# Designing a nanobody against a MerR HTH family regulatory protein

The target was a MerR HTH family regulatory protein from Actinomycetes: MKRSLLTAEEQTVRAALTTVEDVERVVLGMTQRDAKTRESRDLLCSVIDRTLKATPPVRPAVAARVLGLTEKTVRHWAKEGVLTLKQATPDSPKRLDPERLHEVLHLVRDLRAAGQTRGLLDEVWRRLNDQALLDREDLQESLAQMRRGEGAVLVARDDA

The starting nanobody, numbered sequentially like the target, was: QVQLVESGGGVVQTGDSLMLSCTVSGHITSGAAVGWFRQTPRKQREFVAAIKPKFGSTIYGNSVKGRFTVSRDNAKNMVYLRMNSLKPEDTAVYFCAVNQGSLPSRYDPEQYDYWGQGTQVTVSS

Backbone model:
């Protein structure tokens, strides 16, 4: 009984996140800056926003299954501020904001695909704040060269 | 659909502080970022700072880190840029802008769809 309910909740959350990801993929391909394209991006972003807002706050056990982490790790990430708690009162059950969960899932997936297995918390945190990219001086010069049509393949440098 | 109005610009002296305000009208998504950019006549638009108003997370450009602070007042639909220890090189037209959260970078001006008209900040020697 408990296992079946948890699986159904996981499936509901995954369906919402998959819908959001599909729309995000379309939006990422819409790079034109004219008014028609901007209006279309706004509409699709509104679909993303409504889909995530319609998703109930997520139990830590469900978030753990979605992220492929332990429930202990999920609770630790919430305490550190990487995941956002949604509680009506201090004694309410701890739930997680699905919008933040979605951001974190993207980062965890990308880091795992790149082979990152240690320091995942710190790297997710740094990416949520874009800090690693802004701290790279060599990347800033490469981006300037690309704007001038002198581009090279960008290689992100690991921060120590 | 989204409108942005900056205010608070002016002429100040080196070392002074100044606070800019950005009024955000219209609907922004929960994942949206409000960014501050600055422009001088002969240089490309430079990223200054950004905030995601729902969550309060902030990022800063390297040239302003430690001196500038971005904050928000969601009840008033406002975002602020507090600029301390101003230098002549901070002289620019400052713009606020909105990225509805669909595009991944908060520091790239090309990922912002809506822009204000700008406010001039001039820092005298």
């Amino acid at each position: 009984m408990k296992r079946s309910l948890l699986t159904a909740e996981e499936q509901t959350v995954r369906a919402a996140l998959t819908t959001v990801e599909d729309v995000e993929r379309v939006v990422l391909g819409m790079t034109q800056r004219d008014a028609k394209t901007r209006e279309s991006r706004d509409l699709l972003c509104s679909v993303i926003d409504r889909t995530l807002k319609a998703t109930p706050p997520v139990r830590p056990a469900v978030a753990a299954r979605v992220l492929g982490l332990t429930e202990k790790t999920v609770r630790h990430w919430a305490k550190e501020g990487v995941l956002t708690l949604k509680q009506a009162t201090p004694d309410s059950p701890k739930r997680l904001d699905p919008e933040r969960l979605h951001e974190v899932l993207h980062l965890v997936r990308d880091l795992r695909a790149a082979g990152q297995t240690r320091g995942l918390l710190d790297e997710v945190w740094r990416r949520l704040n874009d800090q690693a990219l802004l701290d790279r001086e060599d990347l800033q010069e490469s981006l300037a060269q690309m704007r001038r049509g002198e581009g090279a393949v960008l290689v992100a440098r690991d921060d120590a | 659909q989204v409108q942005l109005v900056e205010s608070g610009g002016g002429v100040v002296q080196t070392g002074d502080s100044l606070m800019l305000s950005c009024t955000v009208s219209g609907h922004i998504t929960s994942g949206a970022a409000v960014g501050w950019f600055r422009q001088t006549p002969r240089k490309q638009r430079e990223f200054v700072a950004a905030i995601k108003p729902k969550f309060g997370s902030t990022i800063y450009g390297n040239s302003v880190k430690g001196r500038f602070t971005v904050s928000r007042d969601n009840a008033k639909n406002m975002v602020y840029l507090r600029m301390n220890s101003l230098k002549p090189e901070d002289t620019a037209v400052y713009f606020c802008a909105v990225n509805q959260g669909s595009l991944p970078s908060r520091y790239d001006p090309e990922q912002y769809d809506y822009w204000g008209q700008g406010t001039q900040v001039t820092v005298s020697s």

All structures and outcomes here were computed, and none was confirmed by experiment.

## Step 1: K52E

The K52E variant, set against the parent sequence, was predicted to be a far weaker binder. K52 in CDR2 had formed a salt bridge with target E103, and the variant could not be placed reliably. Facing one carboxylate with another probably turned attraction into repulsion.

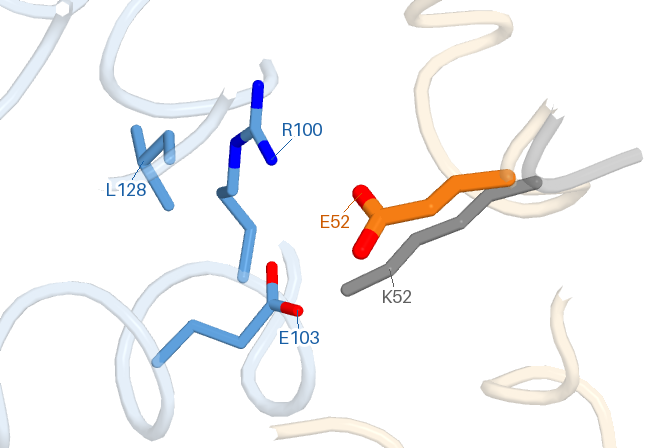
K52E laid onto the earlier design's pose near target R100, E103 and L128, with the old side chain gray, the new one orange and target residues blue. Dashes in these pictures mark polar contacts in a single prediction; the text follows the consensus of the predictions, so the two can differ.

## Step 2: S57N+T58S+S102F

This variant was predicted to bind better and became the parent sequence. In CDR2, S57 had only grazed target N129, whereas in the shifted pose N57 hydrogen-bonded to target R100 and E103 and lay against L128. Position 58 stayed peripheral, and F102 in CDR3 traded serine's contact with target V27 for glancing ones with E24 and L28. The asparagine amide, both donor and acceptor, looked the likeliest contributor, but no swap was tested alone.

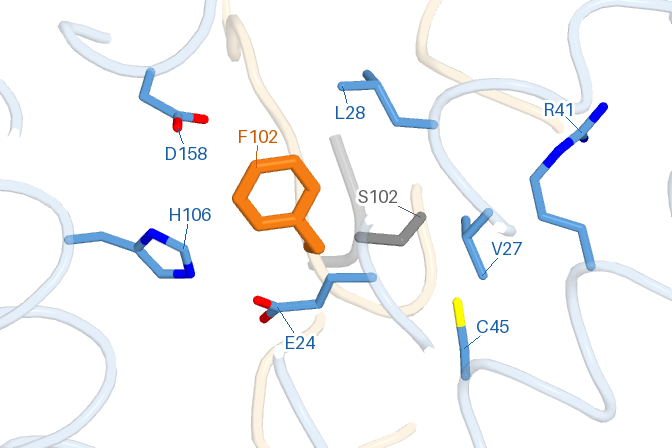
S102F, with target residues including E24, V27 and L28.

## Step 3: E110Y+Y114R

Predicted affinity fell sharply after E110Y+Y114R in CDR3, and no dependable pose emerged. E110 had merely brushed target R33, but Y114 had rested against target R38 and hydrogen-bonded to D42. Arginine there would remove the ring and put a positive charge beside R38, a plausible cause, though the swaps were not separated.

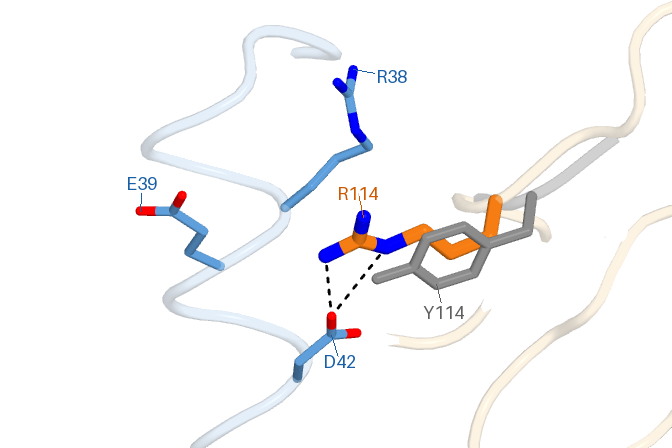
Y114R, with target R38, E39 and D42.

## Step 4: S58Y+R106W

S58Y+R106W rendered the binder much less potent in the prediction. R106 in CDR3 had hydrogen-bonded to the backbone of target R127 and L128, while tryptophan found no lasting partner. Y58, like serine, only skimmed target N129. The binder moved, and although its D113 gained a backbone hydrogen bond to target R38, its F55 left target T84 and D97.

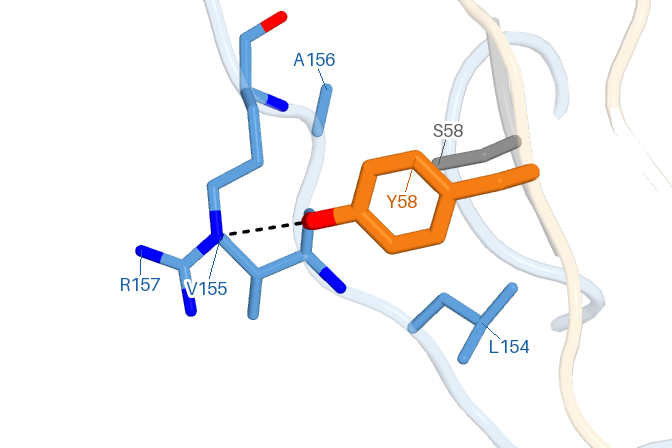
S58Y, with target L154, V155, A156 and R157.

## Step 5: F55Y

Compared with the parent sequence, F55Y was a weaker predicted binder. F55 in CDR2 had lain across target T84, D97, E99 and R100, and tyrosine kept only the last two. As the pose adjusted, binder K54 lost its salt bridge to target D97, and binder N57 its hydrogen bond to target R100. The site apparently accommodated the added hydroxyl poorly.

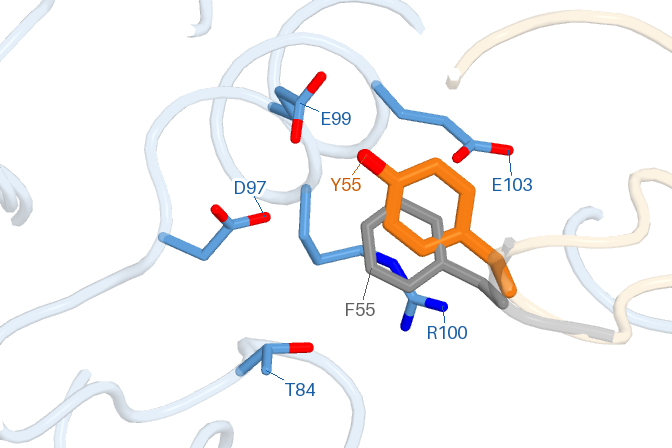
F55Y, with target T84, D97, E99, R100 and E103.

## Step 6: S58L

The S58L variant was predicted to bind far worse, with no trustworthy placement. S58 had made only faint contact with target L128, N129 and D130, so lost contacts hardly explained this. A larger side chain may have disturbed CDR2 or its approach to the target.

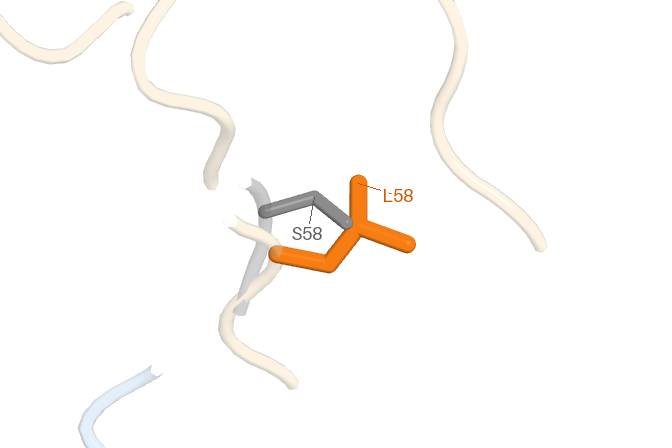
S58L, with no target residue close enough to be drawn.

## Step 7: S58Y+F102Y+Y114V

Computed affinity dropped steeply with these swaps, and the complex was left undefined. S58 and F102 had touched the target only lightly, but valine could reproduce neither Y114's broad contact with target R38 nor its hydrogen bond to D42. Position 58 was also enlarged again, so the cause remained ambiguous.

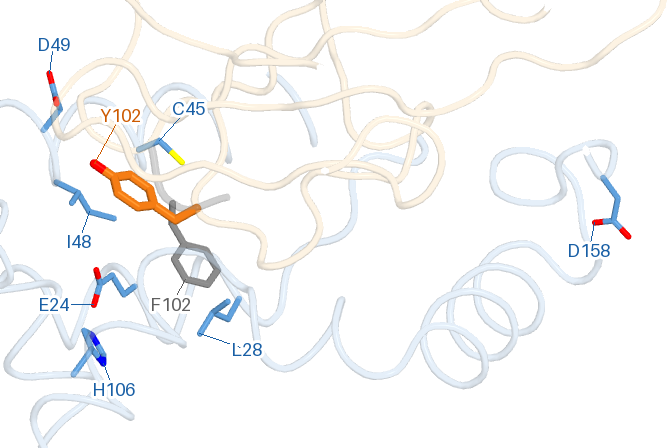
F102Y, with target residues including E24, L28, I48 and D49.

## Step 8: P104Y+D113Y

These CDR3 swaps made the binder less potent in the model. P104 had sat against target L28, whereas Y104 made no steady contact. Y113 lay along target T31, R33 and R41 but could not replace aspartate's salt bridge to R41. The pose also moved, separating binder Y107 from target L134.

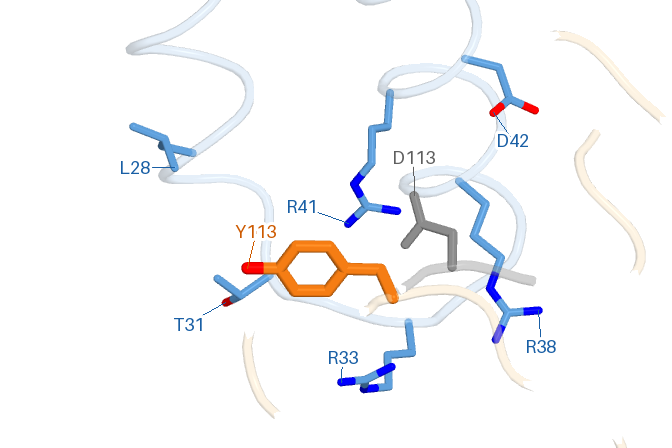
D113Y, with target residues including T31, R33, R38 and R41.

## Step 9: S30K+P104D

Against the parent sequence, this variant was a much weaker predicted binder and had no reliable pose. S30 in CDR1 had hydrogen-bonded to target D49 and E99. Lysine might suit those acids by charge, but was perhaps too long to replace a hydroxyl. Meanwhile, D104 put a charge where proline had met the hydrophobic target L28.

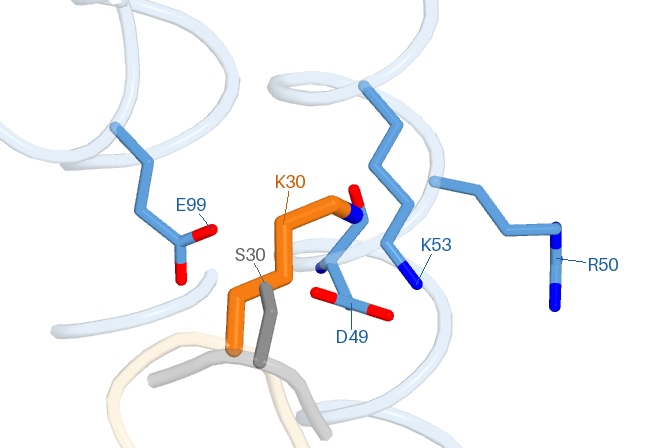
S30K laid onto the earlier design's pose, with target D49, R50, K53 and E99.

## Step 10: T29F+N57T+P104D

This variant was expected to bind far worse. F29 in CDR1 kept threonine's contacts with target C45 and D49 and added S46. However, T57 lost asparagine's hydrogen bonds to target R100 and E103, and D104 no longer engaged L28. In the altered pose, binder D113 also slipped off target R38. These losses presumably outweighed anything the ring offered.

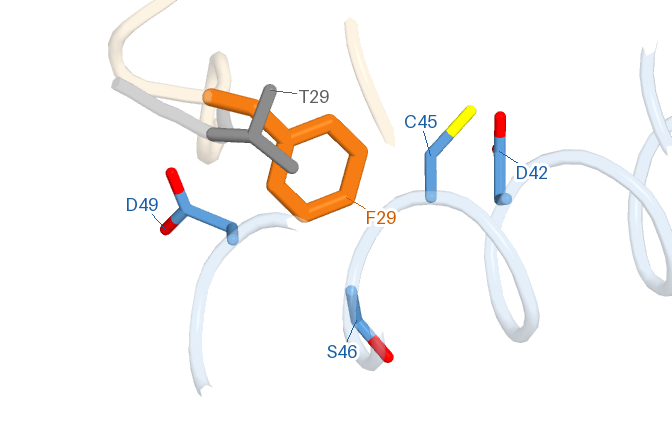
T29F, with target D42, C45, S46 and D49.

## Step 11: K52L+S105P+Y107D

Modelled affinity decreased greatly following these swaps. Leucine could not keep K52's salt bridge to target E103, echoing step 1. In CDR3, D107 gave up tyrosine's contact with target L134, and position 105 had no steady partner before or after. The binder shifted, its F55 losing target T84 and its N57 and R106 losing target L128.

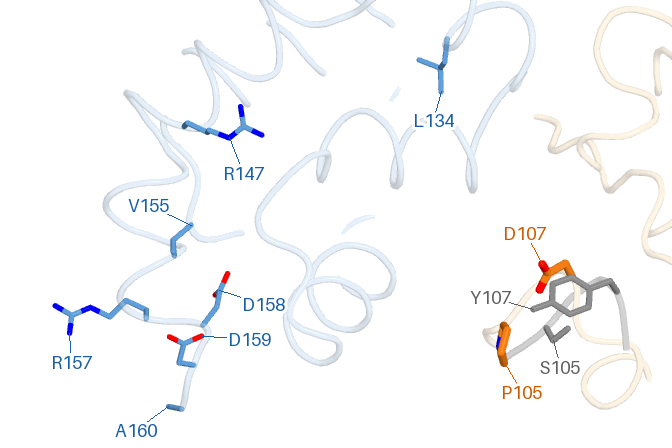
Y107D and S105P, with target residues including L134, R147 and R157.

## Step 12: N57S+I59K+F102R

N57S+I59K+F102R left the binder far less potent by prediction, without a credible pose. Serine was probably too short for N57's hydrogen bonds to target R100 and E103. I59 in CDR2 had leaned on target D130, and F102 had been near E24 and L28. Both became long cations, and the individual effects could not be untangled.

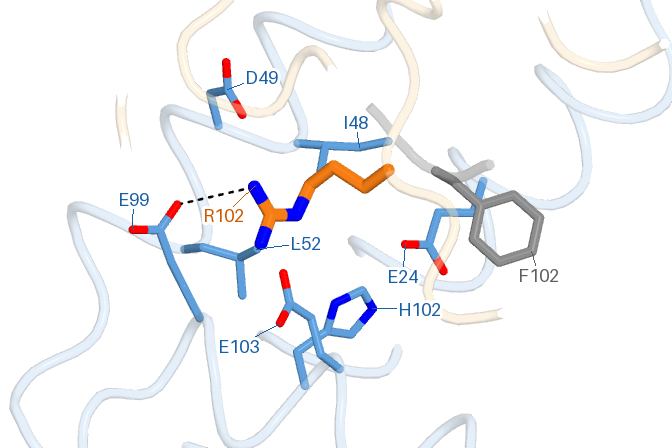
F102R, with target residues including E24, I48, D49, L52 and E99.

## Step 13: F55M+R106M

This variant was a weaker predicted binder than the parent sequence. M55 touched target E99 and made a backbone hydrogen bond to R100, but lost T84 and D97. M106 could not replace arginine's bonds to the target backbone. As in step 5, the pose moved and the binder lost its K54 link to target D97 and its N57 link to target R100, suggesting that phenylalanine helped seat CDR2.

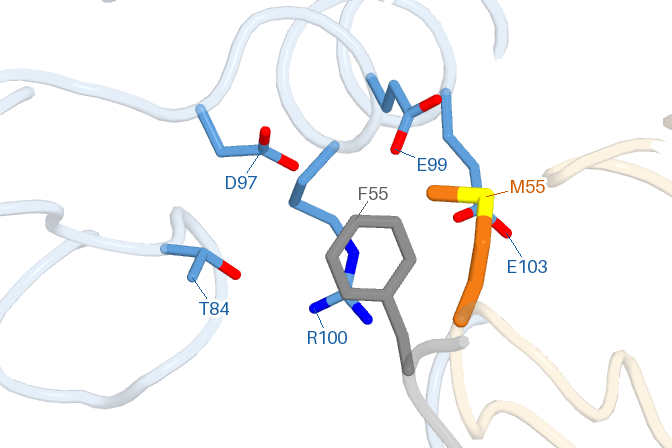
F55M, with target T84, D97, E99, R100 and E103.

## Step 14: G31Y

The G31Y variant was predicted to bind much worse. G31 in CDR1 had no steady contact, and tyrosine reached target I48. But the binder was displaced, its R106 losing the backbone of target L128 and its D113 losing target R38. The ring seemed to cost more in overall fit than it gained locally.

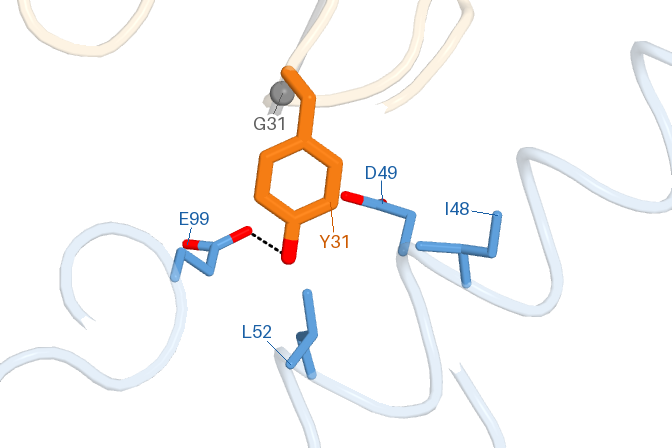
G31Y, with target I48, D49, L52 and E99.

## Step 15: D113Q

Predicted affinity plunged after D113Q, and the pose became uncertain. D113 had lain against target R38 and formed a salt bridge with R41, despite sitting near the like-charged D42. Together with step 8, this suggested that the negative charge was worth that repulsion.

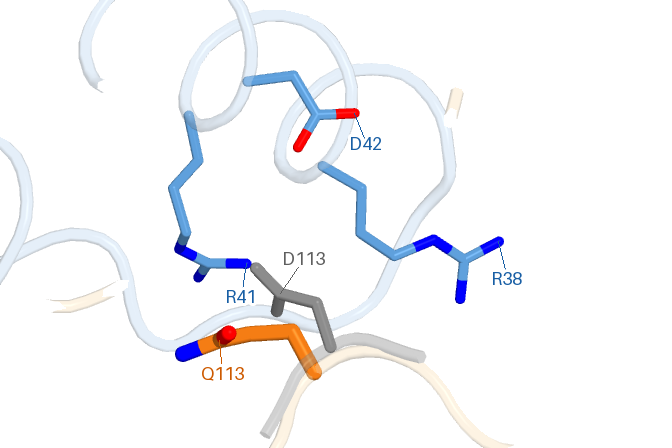
D113Q, with target R38, R41 and D42.

## Step 16: S105P

S105P made the binder more potent in the prediction and was carried into the parent sequence. Serine had no steady contact, and proline only grazed target E103. The pose changed, however: binder F102 gained target D49 and binder L103 gained target H106, while binder R106 released the backbone of target L128. Proline, following P104, may have stiffened CDR3 in a useful shape, a benefit presumably masked by the other swaps in step 11.

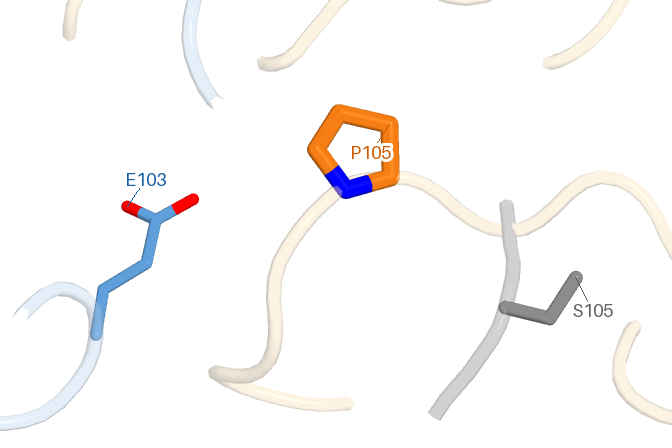
S105P near target E103, with the old binder laid onto the new pose.

## Step 17: N99G+F102W

Set against the new parent sequence, this CDR3 variant was a weaker predicted binder. F102 had by then settled against target I48, D49, L52 and E99, and tryptophan exchanged D49 for H102. The binder shifted, its K54 losing target D97 and its F55 losing T84. Binder position 99 had no steady contact either way, so the larger ring or a loop loosened by glycine could have been responsible.

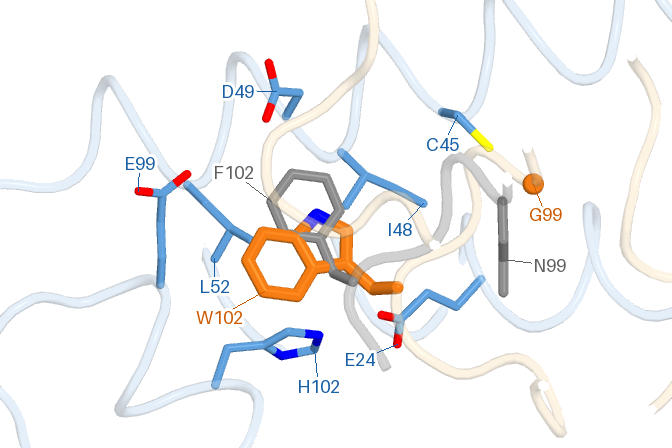
F102W and N99G, with target residues including I48, D49, L52, E99 and H102.

## Step 18: P53W+Y107S

This variant was predicted to bind better, and both swaps were kept. Position 53 in CDR2 had no steady contact before or after, and serine gave up Y107's contacts with target L134 and L143, so direct contacts did not explain the gain. The binder resettled, with N57 against target N129 and S58 making a backbone hydrogen bond to it, although binder K54 approached the like-charged target K86.

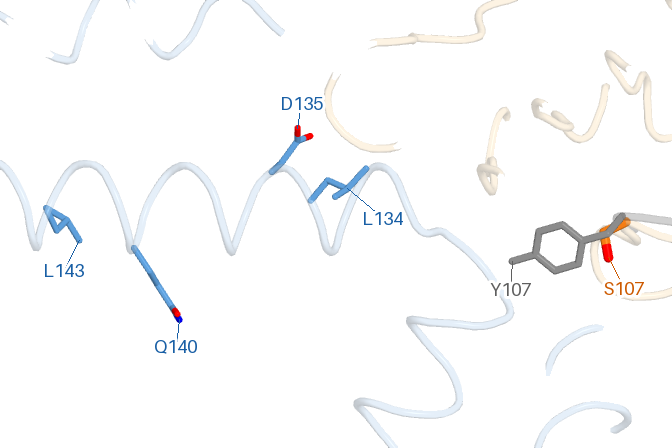
Y107S, with target L134, D135, Q140 and L143.

## What the target wanted from a binder

The best design came from step 18, carried P53W+S57N+T58S+S102F+S105P+Y107S, and was predicted to bind far better than the starting nanobody, with a confidently modelled interface.

Its sequence was: QVQLVESGGGVVQTGDSLMLSCTVSGHITSGAAVGWFRQTPRKQREFVAAIKWKFGNSIYGNSVKGRFTVSRDNAKNMVYLRMNSLKPEDTAVYFCAVNQGFLPPRSDPEQYDYWGQGTQVTVSS

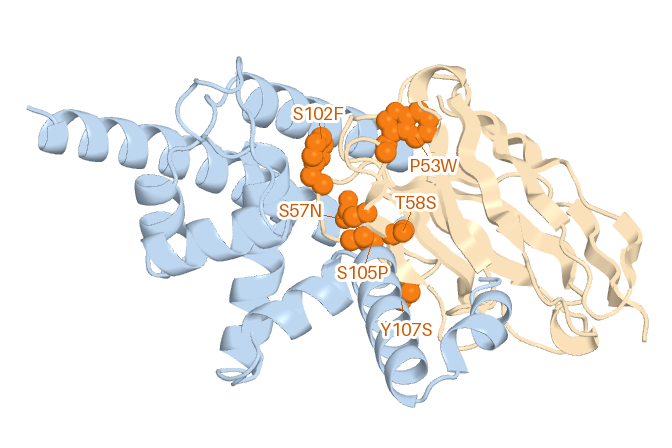
The final complex, with the target pale blue, the binder pale orange and side chains differing from the start as orange spheres.

In CDR1, the predictions favored small residues: T29 against target C45 and D49, S30 hydrogen-bonding to target D49 and E99, and G31 with its backbone bonded to target E99.

In CDR2, they favored K54 paired with target D97 and E99, a plain phenyl ring at 55 across target T84 to R100, and an amide at 57 bonding to target E103 and the L128 backbone. Lysine remained preferred at 52, although its salt bridge was not among the final contacts. A small residue at 58 accompanied backbone bonds to target N129, D130 and Q131, with binder I59 and framework Y60 and K65 also engaging target D130.

In CDR3, they favored hydrophobic F102, L103 and P104, which between them covered target L28, I48, L52, H106 and L107, followed by proline at 105. An acid at 113 paired with target R41, and tyrosine at 114 met target R38 and D42.

The predictions argued against bulk at binder positions 31 and 58, a hydroxyl on the ring at 55, an acid at 52 and neutralizing 113. Replacing S30, N57, P104 or Y114 also fared poorly, though only in combinations. A new local contact was generally a poor trade when it cost established ones elsewhere.